# Side-chain edits in a minibinder against a DUF5615 domain-containing protein

The target is a DUF5615 domain-containing protein.

Target sequence: MKFLLDENVHHGLFRFLVKSGHDVKLSPMSIKNGMVFELAVREERILISRDADFIDPFLYPPSGHFGIWLLRIHPKDLEAQKRATSRLLKQFSLPEEFKGKVIKILPDEEFEFL

Starting minibinder: GSEEEDEEEYERVMIEQMKAHPELVREFYPEELAEFRARRGLGAEAAGEPLSDEEIEAYFYYLRRVLRARQ

Every structure and every effect on binding described here is a computer prediction, not a measurement.

## 1. Candidate E27R/R64G

In the starting binder, E27 on helix 2 forms a salt bridge with target R42, and R64 on helix 5 rests against target M29. With both edits, the candidate ranks far worse, and the start remains the running best.

The prediction finds no reliable placement for this binder. An arginine facing target R42 plausibly turns attraction into repulsion, while glycine removes a packing side chain and may loosen its helix. Either edit could be responsible.

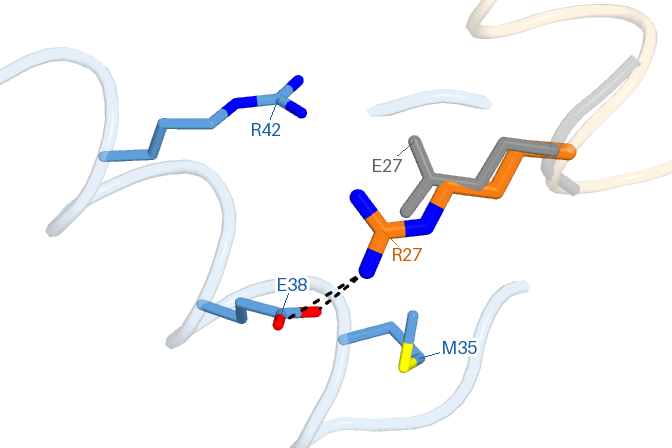
Binder edit E27R, with the old side chain in gray, the new one in orange, and target M35, E38 and R42 in blue. Each close-up shows one of several predicted models, with close polar atoms joined by dashes; some don't hold up in repeat predictions, and the text doesn't count them.

## 2. Candidate D6Y/A20E

Both edits sit on binder helix 1, where D6 touches target H11 and G12 and pairs with target R15, while A20 has no lasting contact. Predicted affinity rises sharply, and this becomes the running best.

Y6 gives up the salt bridge but spreads across target H10, H11, G12, R15 and L78. E20 forms a salt bridge with target K25. Broad aromatic packing and a new charge pair could both help, though this candidate cannot separate them.

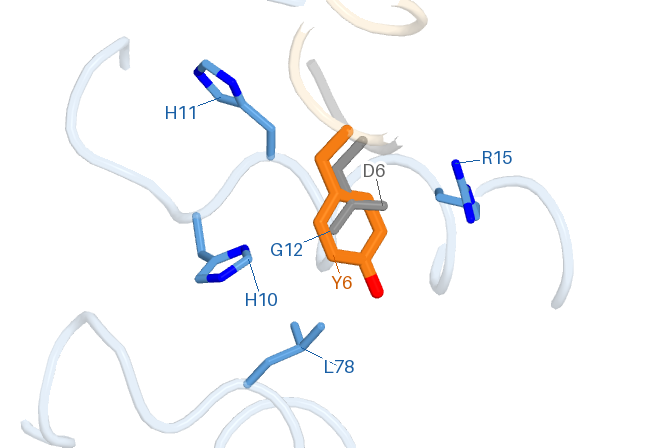
Binder edit D6Y beside target H10, H11, G12, R15 and L78.

## 3. Candidate Y29V

Binder Y29, in a loop, lies against target P28 and I31 and hydrogen bonds to the backbone of target M29. Valine comes out far behind in the prediction, so tyrosine stays.

V29 only grazes target M29, S30 and I31, and a new contact between binder F28 and target L39 does not compensate. Valine probably lacks the reach to fill this spot, and its side chain cannot hydrogen bond.

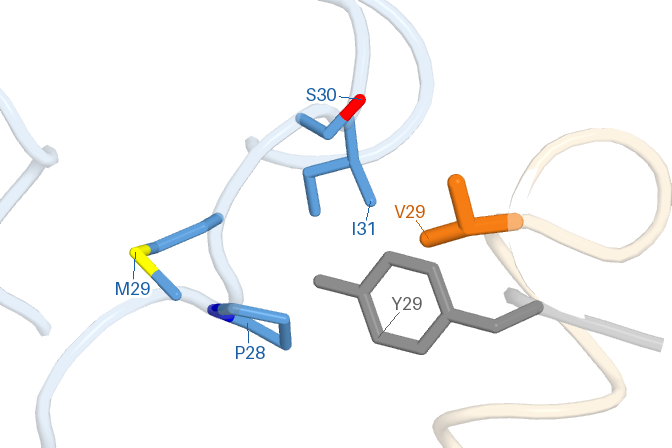
Binder edit Y29V with target P28, M29, S30 and I31.

## 4. Candidate Y10T

Y10 on binder helix 1 contacts target H11 and L26. The threonine version ranks far worse than the running best and is dropped.

No dependable pose emerges, so there are no new contacts to read. Threonine is short and branches close to the backbone, which may cost both reach toward the target and helix stability.

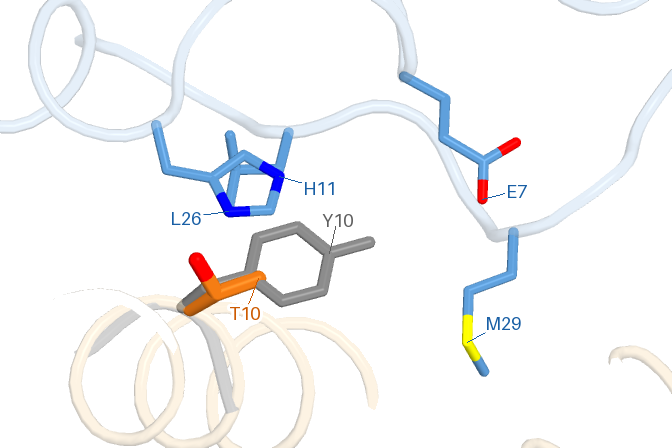
Binder edit Y10T, overlaid on the earlier design's pose, with target E7, H11, L26 and M29.

## 5. Candidate E27Y

This edit replaces binder E27, the salt-bridge partner of target R42, with a neutral aromatic residue. Predicted affinity falls steeply, and E27 is retained.

The binder's position is again uncertain. Tyrosine and the earlier arginine both remove the negative charge facing target R42, which suggests that the charge pair matters. Here there is no second edit to share the blame.

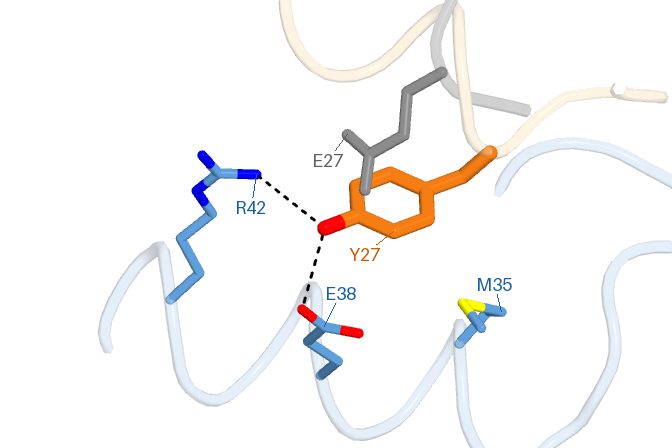
Binder edit E27Y near target M35, E38 and R42.

## 6. Candidate E9W/L67N

Binder E9 on helix 1 lies along target R15 and forms a salt bridge with it, while L67 on helix 5 touches target M29 and S30. The pair of edits ranks far worse, and neither is kept.

The modelled complex is too uncertain to interpret. Tryptophan might crowd the target helix carrying R15, or polar asparagine might be a poor partner for the greasy side chain of target M29.

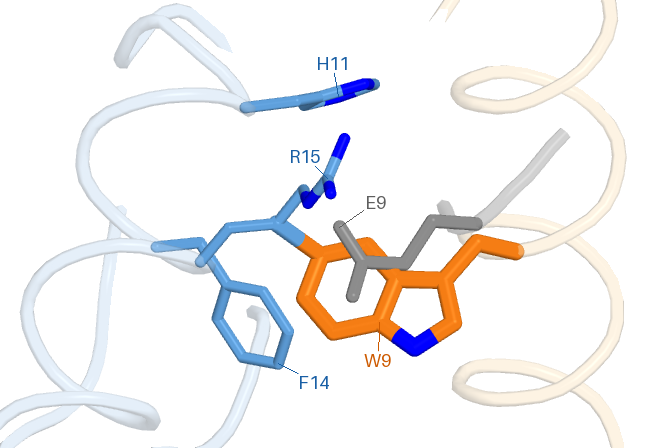
Binder edit E9W alongside target H11, F14 and R15.

## 7. Candidate Q17Y/A44D

Q17 on binder helix 1 meets a target strand at K25 and L26, hydrogen bonding to the L26 backbone. Binder A44 on helix 4 has no regular target partner. The prediction puts this candidate far behind, leaving the running best unchanged.

There is no trustworthy pose to inspect. A glutamine amide suits an exposed strand backbone, and a bulky tyrosine probably cannot reproduce that geometry. Q17Y is the likelier cause, although A44D could affect the binder's own fold.

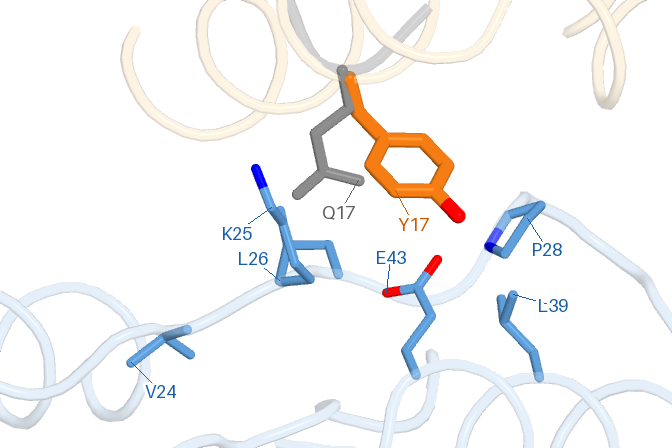
Binder edit Q17Y, placed on the earlier design's pose, with target V24, K25, L26, P28, L39 and E43.

## 8. Candidate Y10Q/Q17Y

Both binder residues touch target L26. Y10 also meets target H11, while Q17 meets target K25 and supplies the hydrogen bond to the strand. The result is a large fall in predicted affinity, and both edits are discarded.

The prediction cannot settle on a binding arrangement. Q17Y is shared with the previous candidate, which adds to the suspicion against it, but it has not been tested alone.

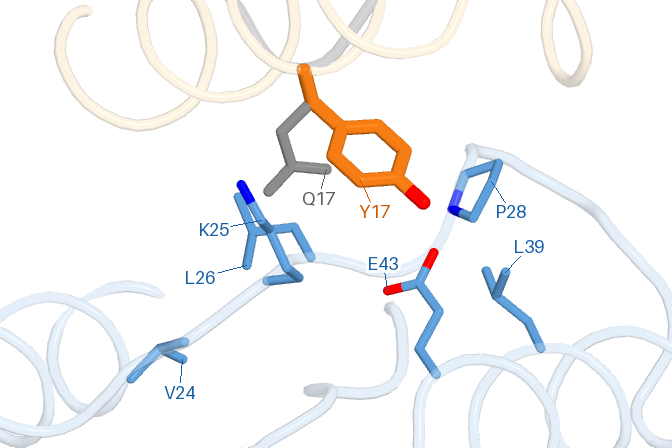
Binder edit Q17Y, superimposed on the earlier design's pose, near target V24, K25, L26 and P28.

## 9. Candidate M14W

M14 on binder helix 1 sits against target L26 and P28. Tryptophan here ranks far worse and is not carried forward.

W14 keeps both partners and also reaches target M29, so the contacts alone do not explain the loss. The large, rigid ring may fit this space less comfortably than a slimmer aliphatic chain.

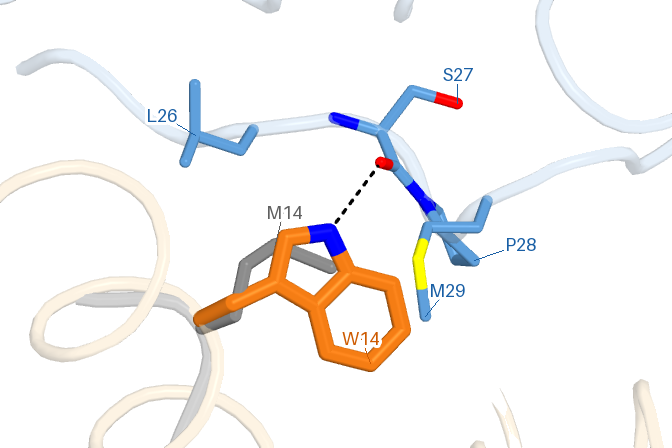
Binder edit M14W with target L26, S27, P28 and M29.

## 10. Candidate Y6E

Binder Y6 covers target H10, H11, G12, R15 and L78, and this edit returns an acid to the position. The candidate comes out behind in the prediction, so Y6 stays.

E6 touches only target G12 and forms no salt bridge with target R15. Because binder E20 is still present, the comparison suggests that tyrosine contributes in its own right, probably through the surface it covers.

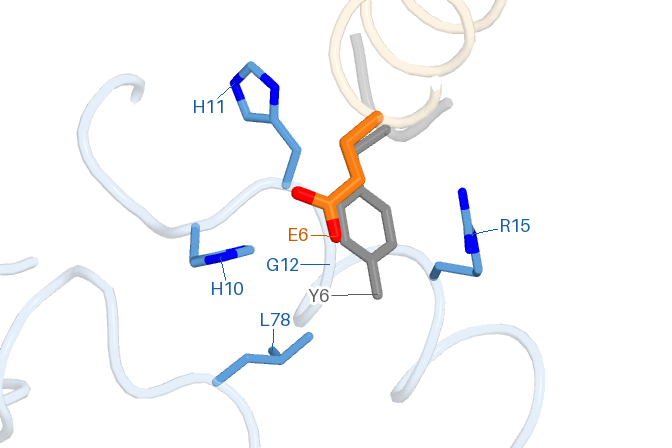
Binder edit Y6E among target H10, H11, G12, R15 and L78.

## 11. Candidate L24W

L24 on binder helix 2 just brushes L39, R42 and E43 on a target helix. With tryptophan, predicted affinity rises, and the candidate takes over as the running best.

W24 settles against target L39 and E43, and binder F28 gains contact with target L39 too. The larger ring seems to span a gap that leucine leaves open, though how much that packing is worth may depend on the surrounding residues.

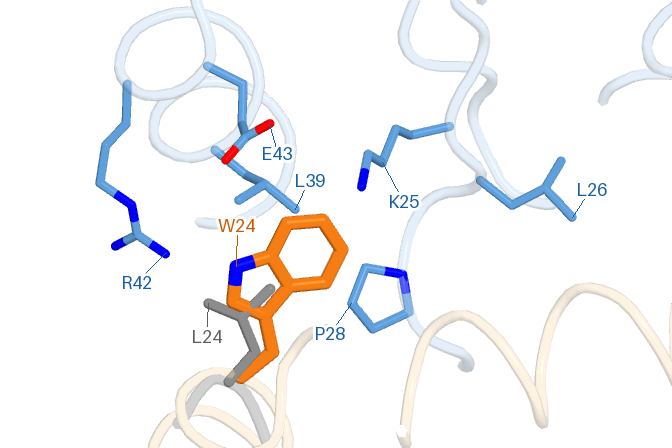
Binder edit L24W with target K25, L26, P28, L39, R42 and E43.

## 12. Candidate M14L/Y59L

Binder M14 contacts target L26 and P28, whereas Y59 on helix 5 makes no consistent contact with the target. Together the edits rank better, and both join the running best.

L14 now touches target L26 and M29, binder L63 loses its contact with target M29, and L59 remains off the interface. Leucine may supply hydrophobic packing at position 14 without tryptophan's bulk. Y59L could also act through the binder's fold, so neither edit gets sole credit.

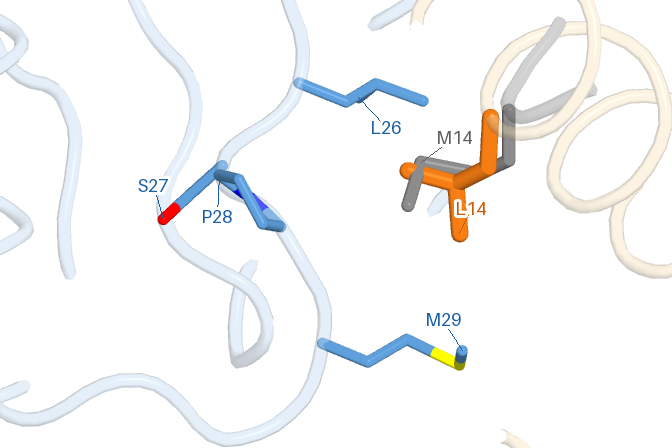
Binder edit M14L beside target L26, S27, P28 and M29.

## 13. Candidate E9D/Y10Q

Binder E9 pairs with target R15, and its neighbor Y10 leans on target H11 and L26. Predicted affinity is about level, and the running best stands.

D9 keeps the salt bridge and adds packing and a hydrogen bond with target H11. Q10 loses target L26 but still touches H11, now with a backbone hydrogen bond. Elsewhere, binder Y6, E7 and L14 lose their links to target R15, H11 and M29, respectively. The new polar contacts may offset these losses, so an aromatic residue at position 10 appears dispensable in this setting.

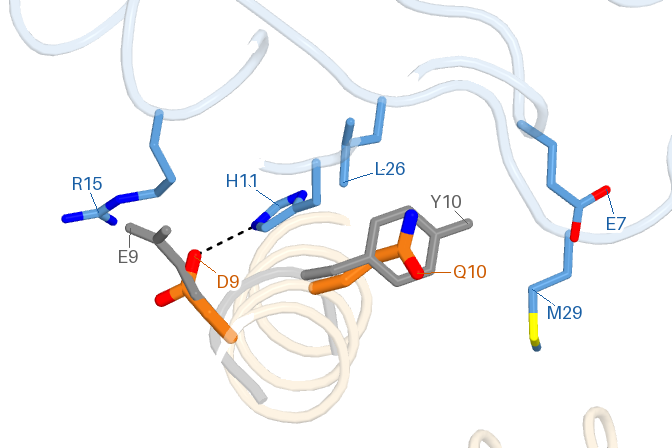
Binder edits E9D/Y10Q with target E7, H11, R15, L26 and M29.

## 14. Candidate E9G/Y10V

The same binder positions change again: E9, the partner of target R15, and Y10, which contacts target H11 and L26. This combination ranks worse and is set aside.

G9 scarcely reaches target R15, and V10 retains only target H11. Binder Y6 loses target H11 and L78, and binder E3 loses a hydrogen bond to target H10, although W24 picks up target P28. Glycine and valine are poorer helix formers and offer no side-chain hydrogen bonds, which may unsettle this end of helix 1.

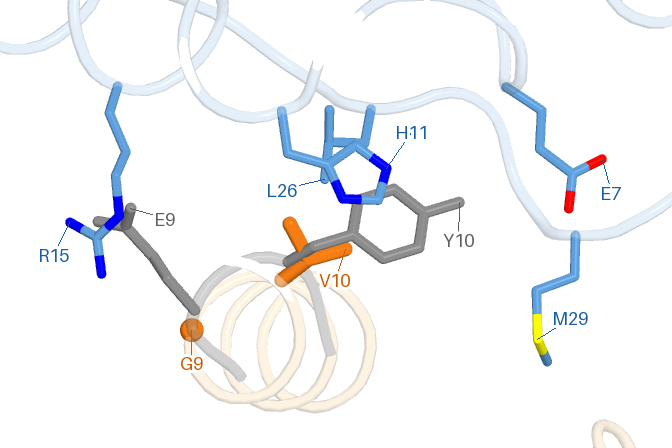
Binder edits E9G/Y10V near target E7, H11, R15, L26 and M29.

## 15. Candidate E9Q

This edit keeps the shape of binder E9 but removes the charge that pairs with target R15. The prediction is roughly a tie, and E9 remains.

Q9 still lies along target R15, without the salt bridge. That charge pair therefore seems to add little beyond the packing.

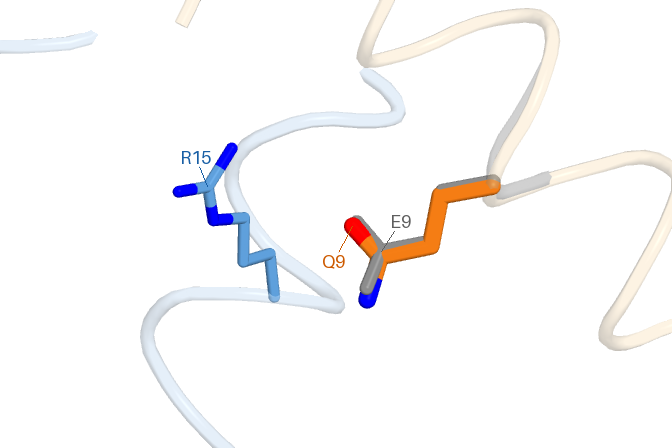
Binder edit E9Q next to target R15.

## 16. Candidate W24L/E49A

Binder W24 rests on target L39 and E43, while E49 is in a loop with no persistent target contact. The candidate ranks about the same, so the running best is kept.

L24 only skims target L39 and R42, and A49 stays off the interface. The contacts do not explain why undoing an earlier gain costs so little. E49A may compensate, or tryptophan may matter less once M14L/Y59L is present.

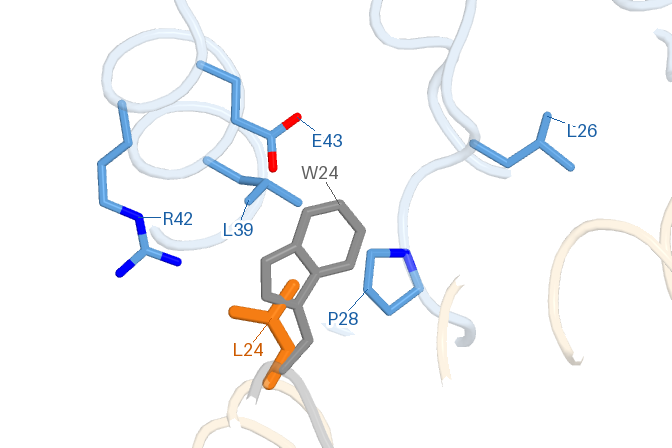
Binder edit W24L with target L26, P28, L39, R42 and E43.

## The resulting design and what the target wants

The overall best is candidate 12, which carries D6Y/M14L/A20E/L24W/Y59L. It ranks far better than the start, and its interface is predicted with confidence.

Final sequence: GSEEEYEEEYERVLIEQMKEHPEWVREFYPEELAEFRARRGLGAEAAGEPLSDEEIEALFYYLRRVLRARQ

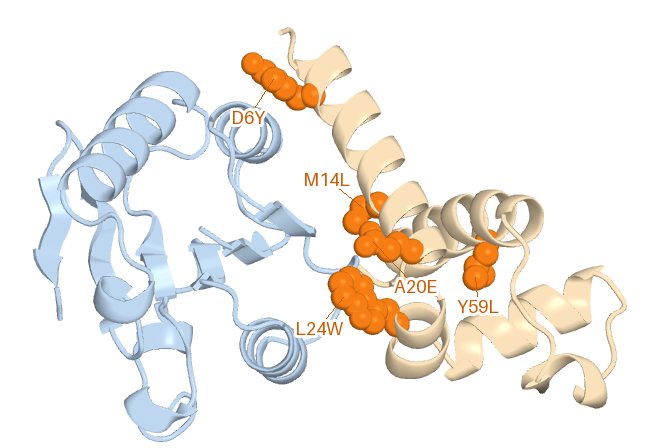
The whole final complex, with the target in pale blue, the binder in pale orange and side chains that differ from the start as orange spheres.

On binder helix 1, the predictions favor a broad aromatic residue at position 6, covering the patch around target H11, and moderately sized hydrophobic residues at 13 and 14 against target L26. They favor keeping Q17 for its hydrogen bond to the target strand. An acid at 20 complements target K25, though its benefit is not isolated. Position 9 tolerates neutral glutamine, and position 10 accepts tyrosine, or glutamine when paired with D9.

Further along the binder, the clearest predicted preferences are an acid at 27 facing target R42 and tyrosine at 29 against the target loop from P28 to I31. Binder F28 adds aromatic packing on target P28, I31, M35 and L39, and tryptophan at 24 may help, depending on context. Binder F60, R64 and L67 gather around target M29.

The predictions argue against removing the charge at 27, shrinking 29 to valine, putting tryptophan at 14, returning an acid to 6, or using a short, branched residue at 10. Tyrosine at 17, tryptophan at 9, glycine at 64 and asparagine at 67 also look risky, but each appears only alongside another edit.